Biochemist: A glutamate on one strand of our target lies within reach of a serine, a tyrosine and a leucine of the starting nanobody. The target is cold shock-like protein CspA from Alphaproteobacteria.

Its sequence is: MRQIGTVKWYNSTKGYGFITPNDSKKDVFVHSSAILNSGIDELHENQKVEYTLITKNDKISADEIVILNS

The nanobody starts as: EVQLVESGGGVVQPGGSLRLSCAASGFTSDLYSLYWYRQAAGIERELIAAILTNDRTSYVDSVKGRFTISRDNSENTMYLQMNSLRAEDTGLYYCARRDFIRVGGRLRRLSAESWGQGTLVTVSS

Backbone model:
């Protein structure tokens, strides 16, 4: 399921962060592996992103990430 | 290479309506996202609406309930219906497109986004 959201925060040292979806009540987890596999080195607070919701180990996370408004 | 041309901008009074069009040519994939951005004077370009690869629409809070993004694939045209316009909606409106491809089931960006030249919307009393 493809969505748009805003990066809430991303910690490059810890290798994860959260995205606030435009149309959802709950922040979405994003791991550094998904970002790197999408051709992105890191995320920054307030970036608009397009992403796919996936289920990994019964947990929802963001993958296939594109940074918008470049 | 995709080319985009916006049209439909103009001058309207507060509370008025406009319908913007974005005509596209030179398509490279069946998997793409379409976007509307706007830029007010002295402000960075802002994403306001999108149609994603799965046909989901997304809107920023400032336009929800007032603007409707749509597309007509037979005409290669995207639209933005703008109702209940306000002075703060004044700006240059751009359409944009990103094409994707699936490689081994994974969605990957095929190219950089394509942009139109913009169409001006002025809301003034």
């Amino acid at each position: 399921m493809r969505q748009i959201g805003t990066v809430k925060w991303y910690n490059s040292t810890k290798g994860y962060g959260f995205i606030t979806p435009n149309d959802s009540k709950k922040d979405v987890f994003v791991h550094s592996s998904a970002i790197l596999n999408s051709g992105i080195d890191e995320l920054h607070e307030n970036q608009k992103v397009e992403y796919t919701l996936i289920t990994k180990n019964d947990k929802i996370s963001a993958d296939e990430i594109v940074i918008l408004n470049s | 290479e995709v080319q985009l041309v916006e049209s439909g901008g103009g001058v309207v009074q507060p509370g008025g309506s406009l319908r913007l069009s974005c005509a596209a040519s030179g398509f490279t994939s069946d998997l793409y996202s379409l976007y509307w951005y706007r830029q007010a004077a002295g402000i960075e370009r802002e994403l306001i609406a999108a149609i994603l690869t799965n046909d989901r629409t997304s809107y920023v809070d400032s336009v929800k309930g007032r603007f409707t993004i749509s597309r007509d694939n037979s005409e290669n045209t995207m639209y933005l219906q703008m109702n209940s316009l306000r002075a703060e909606d004044t700006g240059l409106y751009y359409c944009a497109r990103r094409d994707f491809i699936r490689v081994g089931g994974r969605l990957r960006r095929l190219s950089a986004e394509s942009w139109g030249q913009g169409t001006l919307v002025t809301v003034s009393s």

How do they meet?

Structural biologist: Every structure here is predicted, and every effect rests on a computed assessment of the interface, not a measurement. That glutamate, target Glu50, takes hydrogen bonds from binder Ser33 and Tyr35 in CDR1. CDR2 covers the target's N-terminal residues, CDR3 reaches the helix at target Asn37 and the stretch from Asp63 to Val66, and framework residues also contribute.

Biochemist: What happens when the binder takes Y35H and N54S?

Structural biologist: The mutant ranks far lower than the start. Tyr35 normally bonds to target Glu50 and rests against Leu68, whereas Asn54 in CDR2 only grazes target Met1 and Arg2. The shorter histidine may miss the glutamate, but there is no reliable binding arrangement to inspect.

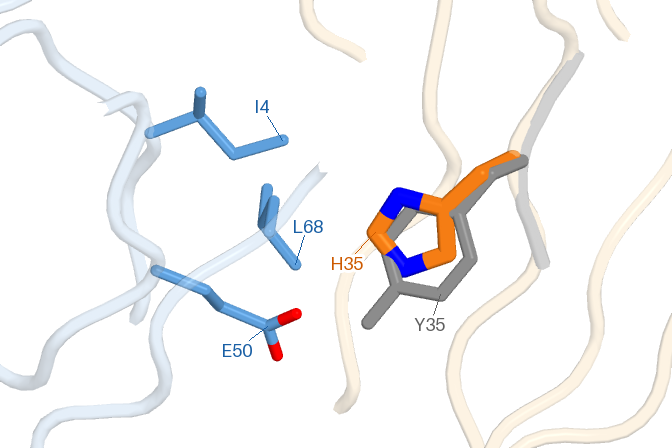
Y35H is overlaid on the starting pose, with the old side chain gray, the new one orange, and target Ile4, Glu50 and Leu68 blue. Throughout, dashed lines are the polar contacts of just the one model drawn; only those that persist from model to model count as bonds in the text.

Biochemist: And R56I with E113L?

Structural biologist: They are predicted to be tolerated, without gain, so the start remains the current lead. Arg56 in CDR2 contacts target Met1 and bonds to the Arg2 backbone; isoleucine merely brushes Arg2. In CDR3, position 113 trades a faint contact with target Ser70 for one with Leu68. Binder Arg109 gains a hydrogen bond to the target's Ser38 backbone, perhaps compensating.

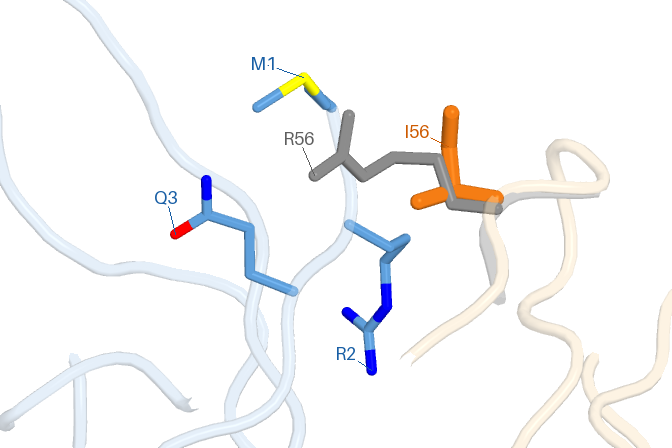
R56I appears with target Met1, Arg2 and Gln3.

Biochemist: What about Y59N and R108H?

Structural biologist: That mutant ranks about level and is not kept. Position 59 in CDR2 skims the target's Asn22 loop with either side chain, and 108 in CDR3 loses only a marginal contact with target Asn37. Both look peripheral.

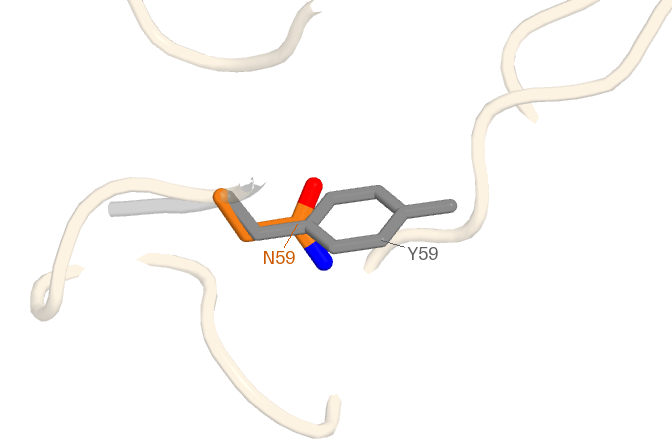
Y59N is shown with no target residue close enough to draw.

Biochemist: How do S58H and L107K fare?

Structural biologist: They come out far behind in the prediction, with no dependable placement. Ser58 in CDR2 sits against target Ile4 and bonds to Asn22, where histidine may be too bulky. Leu107 in CDR3 lies against target Arg2 and Glu64, so lysine could put like charges together at Arg2. Either change could be responsible.

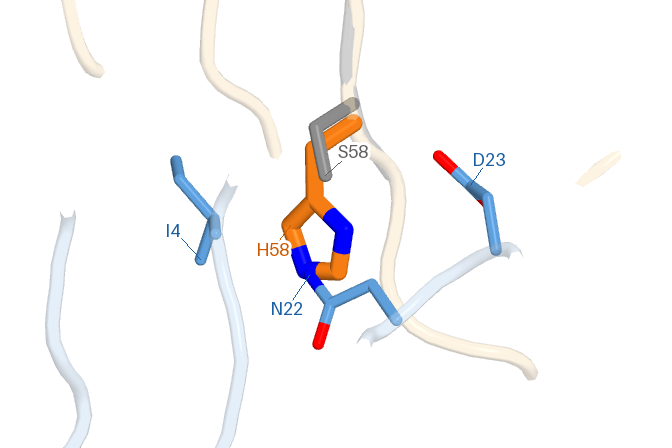
S58H is overlaid on the starting pose near target Ile4, Asn22 and Asp23.

Biochemist: And L52G with S58D?

Structural biologist: This is expected to be a much weaker binder, and its position is uncertain. Glycine removes the CDR2 leucine side chain that touches target Arg2, Gln3, Ile4 and Glu50. Aspartate at 58 may also be repelled by target Asp23.

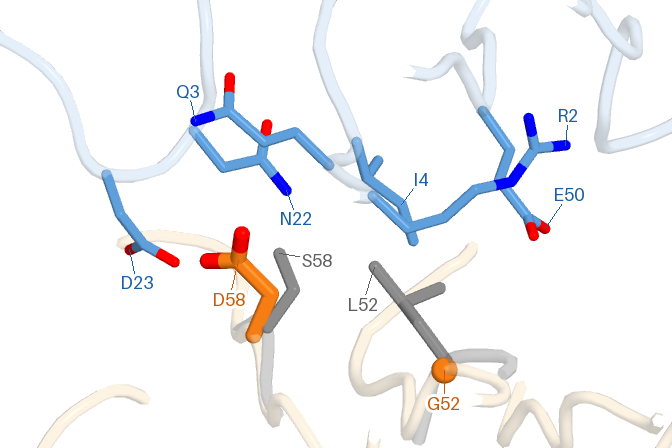
S58D and L52G are overlaid on the starting pose with target Arg2, Gln3, Ile4, Asn22, Asp23 and Glu50.

Biochemist: What do S33R and R98K do?

Structural biologist: They are predicted to be severely damaging, leaving no convincing complex. Although arginine complements the charge of target Glu50, it may not fit where little Ser33 makes its hydrogen bond. The CDR3 change keeps the charge but alters the side chain lying against target Val66, so the blame cannot be assigned.

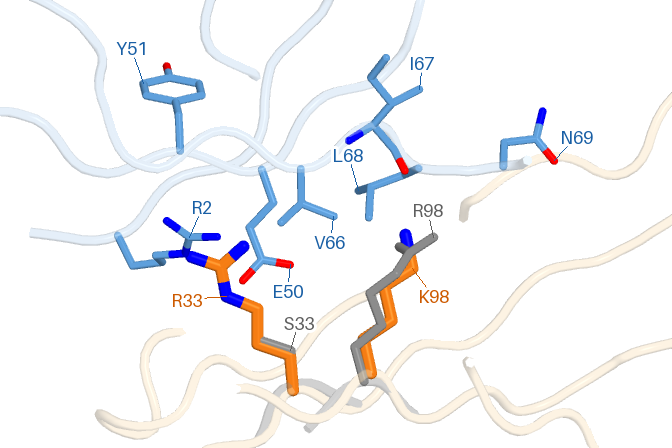
S33R and R98K are overlaid on the starting pose with target Arg2, Glu50, Tyr51 and Val66 through Asn69.

Biochemist: How about N54F with R106Y?

Structural biologist: The pair ranks far lower and cannot be placed reliably. Asn54 has little contact to lose, but Arg106 in CDR3 bonds to the target's Asn37 backbone and Ser38, leans on Glu64 and forms a salt bridge with Asp63. Tyrosine cannot reproduce that charged network, making it the likelier culprit.

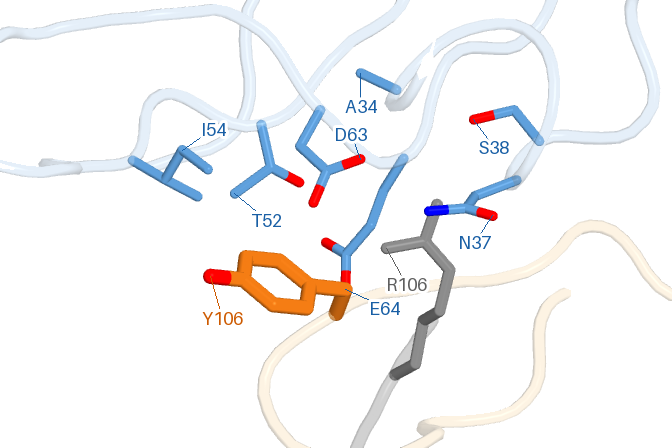
R106Y is overlaid on the starting pose among target residues including Asn37, Ser38, Asp63 and Glu64.

Biochemist: And Y35F with F100H?

Structural biologist: They come out far behind in the prediction, without a settled pose. Phenylalanine at 35 lacks the hydroxyl that bonds to target Glu50, while histidine at 100 in CDR3 offers target Val66 a more polar ring. Both losses could matter.

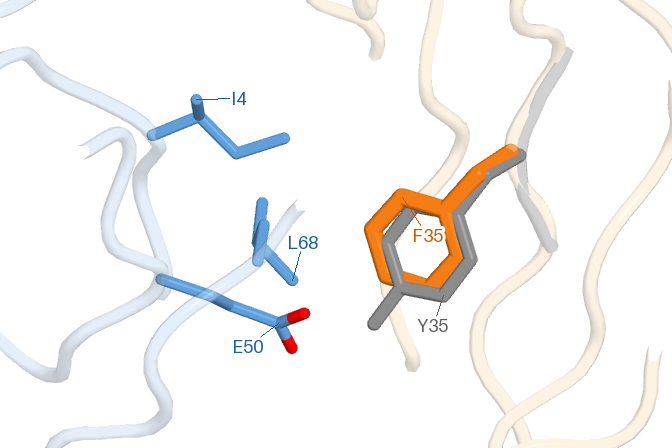
Y35F is overlaid on the starting pose beside target Ile4, Glu50 and Leu68.

Biochemist: What of Y35R and E113N?

Structural biologist: Again a much weaker binder is expected, with no trustworthy geometry. Glu113 hardly reaches target Ser70 and has already accepted leucine, so suspicion falls on position 35. Tyrosine may suit it by offering both a ring for target Leu68 and a hydroxyl for Glu50.

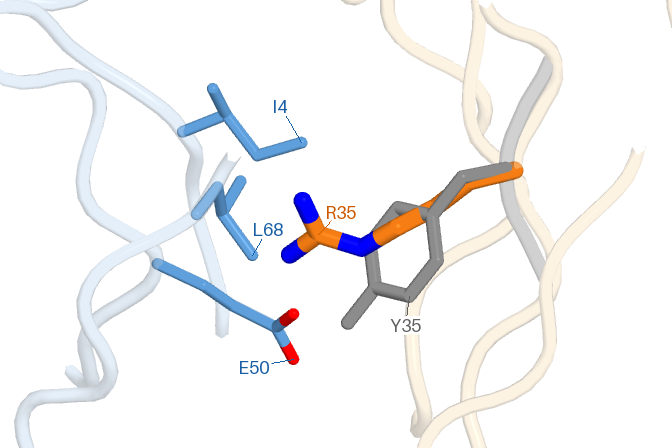
Y35R is overlaid on the starting pose with target Ile4, Glu50 and Leu68.

Biochemist: And R98Q with R108N?

Structural biologist: This mutant ranks far lower, and its docking is unresolved. It removes positive charges from CDR3, but Arg98 only rests against target Val66 and Arg108 scarcely meets Asn37. Those contacts do not explain so large a drop.

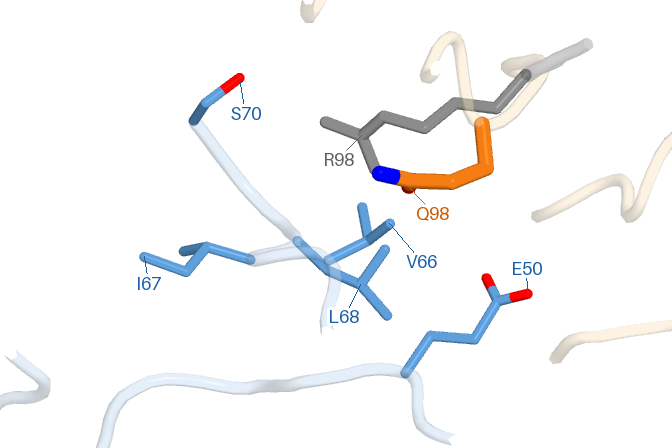
R98Q is overlaid on the starting pose near target Glu50, Val66, Ile67, Leu68 and Ser70.

Biochemist: What follows from L52D and E113Y?

Structural biologist: They are predicted to be highly damaging, and no clear pose emerges. With position 113 at the margin, the likelier cause is replacing the hydrophobic packing of Leu52 with a negative charge beside target Glu50.

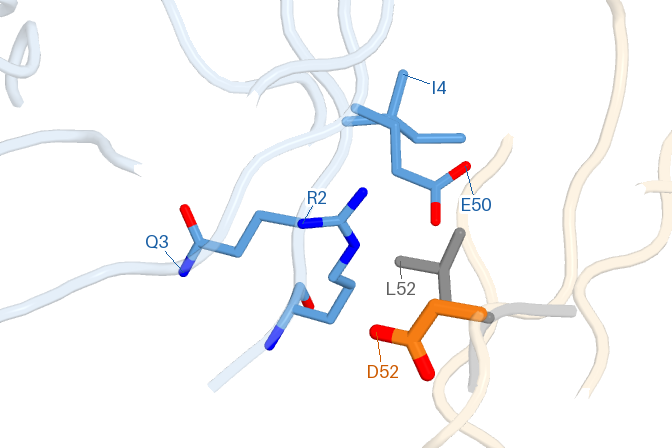
L52D is overlaid on the starting pose with target Arg2, Gln3, Ile4 and Glu50.

Biochemist: How about T53L and R56Y?

Structural biologist: This mutant comes out ahead in the prediction and becomes the current lead. In CDR2, Leu53 packs against target Arg2, which threonine only grazes. Tyr56 gives up the arginine's contacts with target Met1 and Arg2, instead lying against Gln3 and Asp23 and hydrogen bonding to Asp23. Together these gains apparently outweigh binder Leu47 leaving target Ile4 and binder Lys64 losing its bond to the Asn22 backbone.

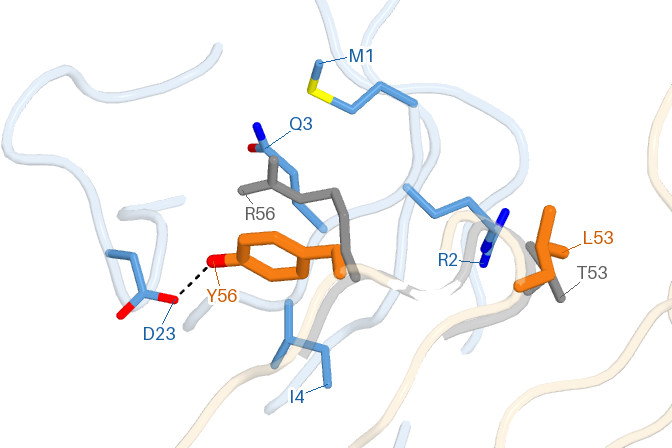
R56Y and T53L appear with target Met1 through Ile4 and Asp23.

Biochemist: And N54D, R98T and D99E together?

Structural biologist: They rank higher than the current lead, and all are carried forward. Asp54 keeps the asparagine's packing against target Arg2 and adds a hydrogen bond to its backbone; an acid plausibly suits that positive neighbourhood. Thr98 lets go of target Val66, so that contact is dispensable here, and CDR3 position 99 has no steady partner before or after. The Leu47 and Lys64 contacts return, and binder Ser58 exchanges packing against target Ile4 for a bond to Asp23. No single change can claim the credit.

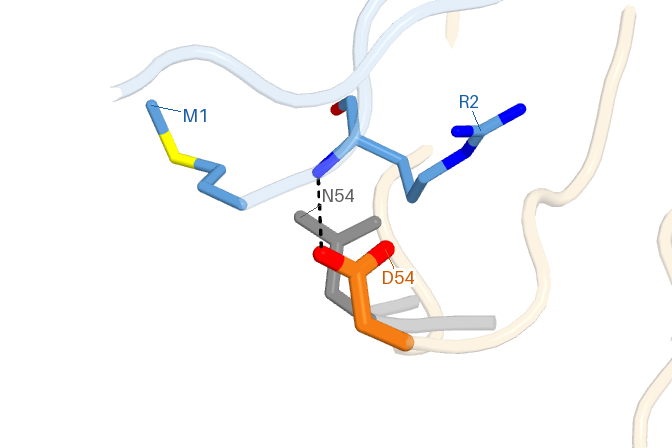
N54D appears beside target Met1 and Arg2.

Biochemist: What about L107Y with R109Y?

Structural biologist: A much weaker binder is expected. Tyr107 retains the packing and backbone bond with target Glu64 but loses Arg2. Tyr109 stays against target Val66 but lacks the arginine's bond to the Ile67 backbone. Binder Arg106 also loses target Asn37, suggesting that the rings shift CDR3.

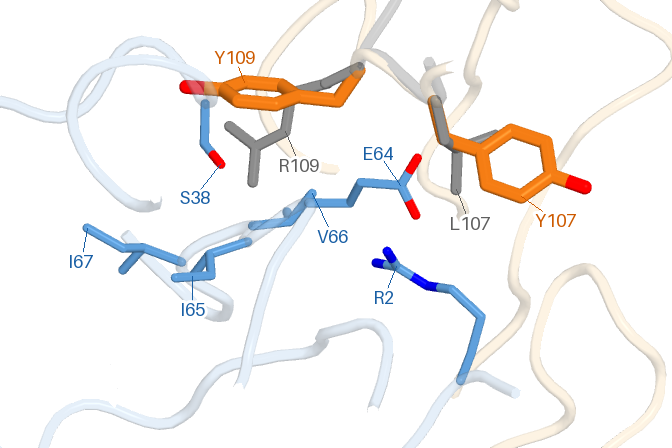
L107Y and R109Y appear with target Arg2, Ser38 and Glu64 through Ile67.

Biochemist: And Y56R with S58D?

Structural biologist: They rank far lower, with no credible placement. In the current lead, Tyr56 and Ser58 both bond to target Asp23. Arginine at 56 is compatible with the starting complex, whereas both mutants carrying Asp58 fare badly, so I suspect repulsion between Asp58 and target Asp23.

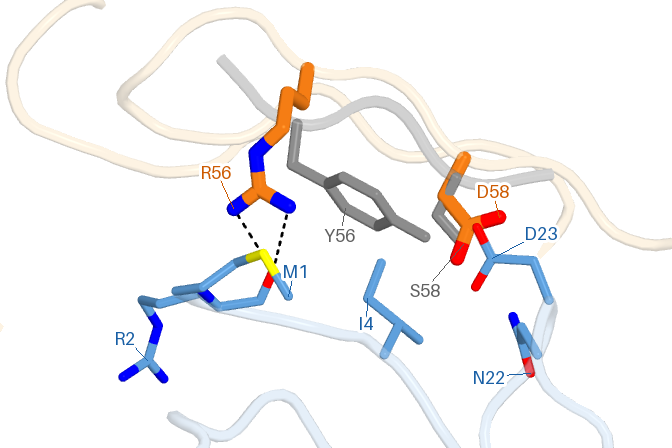
Y56R and S58D appear with target Met1, Arg2, Ile4, Asn22 and Asp23.

Biochemist: What do T57I and S111G do?

Structural biologist: They are predicted to be advantageous, and this mutant becomes the current lead. Position 57 in CDR2 only brushes target Asp23 either way, and 111 in CDR3 has no lasting contact. Binder Asp54 gains packing against target Met1, but the contacts hardly explain the improvement; loop shape might.

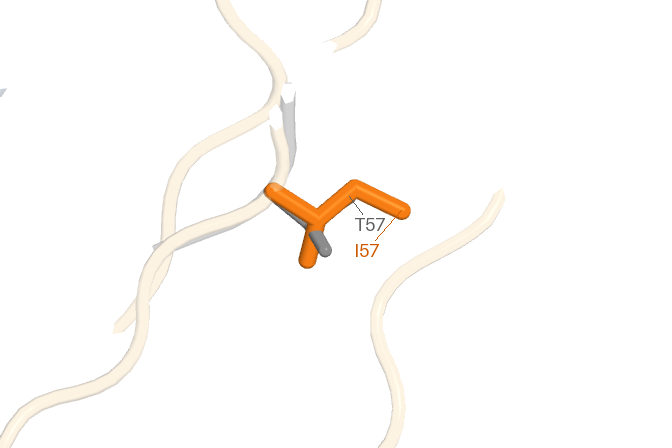
T57I is shown with no target residue near enough to include.

Biochemist: How do L52G and D54G fare?

Structural biologist: They come out far behind in the prediction. Gly52 retains just a trace of contact with target Glu50, and Gly54 loses Met1 and Arg2 altogether. Binder Tyr56 now touches target Arg2, apparently too little to replace the missing side chains.

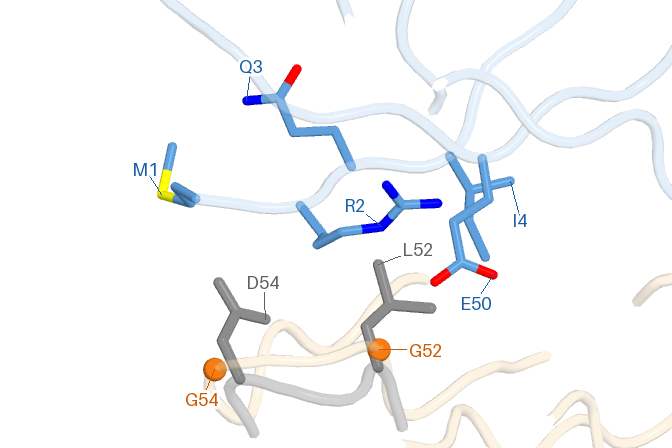
L52G and D54G appear with target Met1 through Ile4 and Glu50.

Biochemist: And R102E with R106G?

Structural biologist: The pair is predicted to be very damaging, and the complex is no longer well defined. Glycine erases the Arg106 side chain and its network around target Asp63. Arg102 in CDR3 only skirts target Glu64, though an acid there could add repulsion.

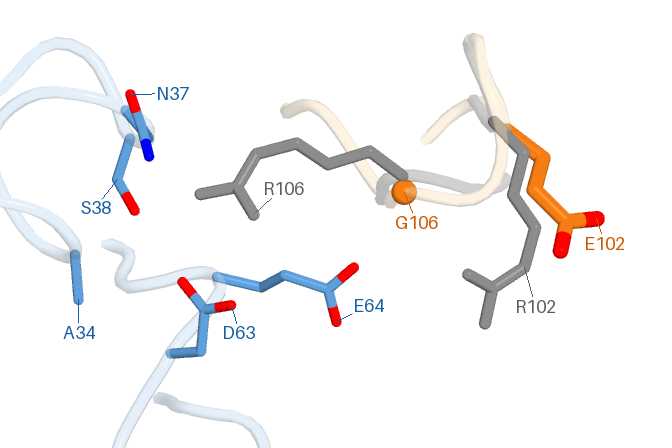
R106G and R102E are overlaid on the current lead's pose with target Ala34, Asn37, Ser38, Asp63 and Glu64.

Biochemist: What about L53D and D54W?

Structural biologist: That mutant ranks lower, though less drastically. Asp53 still lies against target Arg2, and binder Phe100 joins it, but Trp54 loses the packing against Met1 and Arg2 and the backbone bond. Tryptophan may be too large to sit there.

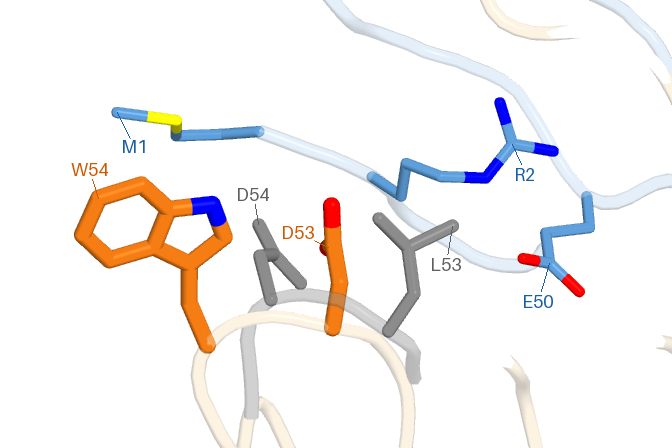
D54W and L53D appear with target Met1, Arg2 and Glu50.

Biochemist: Which design is best overall?

Structural biologist: The one carrying T53L, N54D, R56Y, T57I, R98T, D99E and S111G. It ranks far higher than the start, with moderate confidence in its predicted interface.

Its sequence is: EVQLVESGGGVVQPGGSLRLSCAASGFTSDLYSLYWYRQAAGIERELIAAILLDDYISYVDSVKGRFTISRDNSENTMYLQMNSLRAEDTGLYYCARTEFIRVGGRLRRLGAESWGQGTLVTVSS

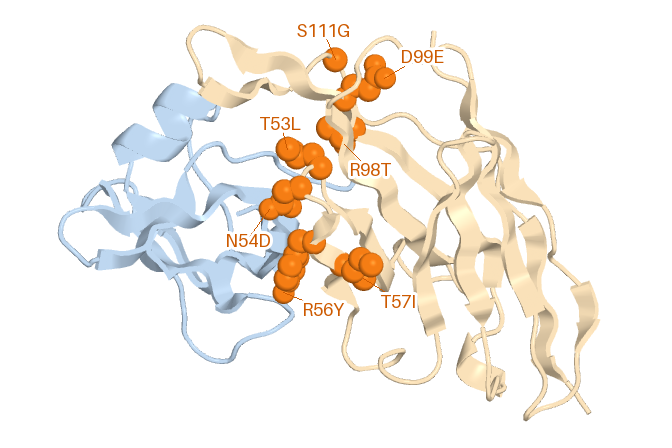
The whole final complex shows the target in pale blue and the binder in pale orange, with side chains that differ from the start as orange spheres.

Biochemist: So what does this target want from a binder?

Structural biologist: The changes come in groups, so each preference is an inference. Around target Glu50, the predictions favor a small hydrogen-bonding Ser33, the ring and hydroxyl of Tyr35, and hydrophobic Leu52. They favor Leu53 and Asp54 against the target's N-terminus, and the neutral hydroxyls of Tyr56 and Ser58 facing target Asp23. In CDR3, they favor Arg106 linking the target's helix to Asp63, Leu107 against target Arg2 and Glu64, and Phe100 and Arg109 against target Val66.

They disfavor acids at binder positions 52 and 58, near the target's own acids, as well as glycine at 52, 54 or 106, extra bulk at 33 or 58, and aromatic replacements at 54, 106, 107 or 109.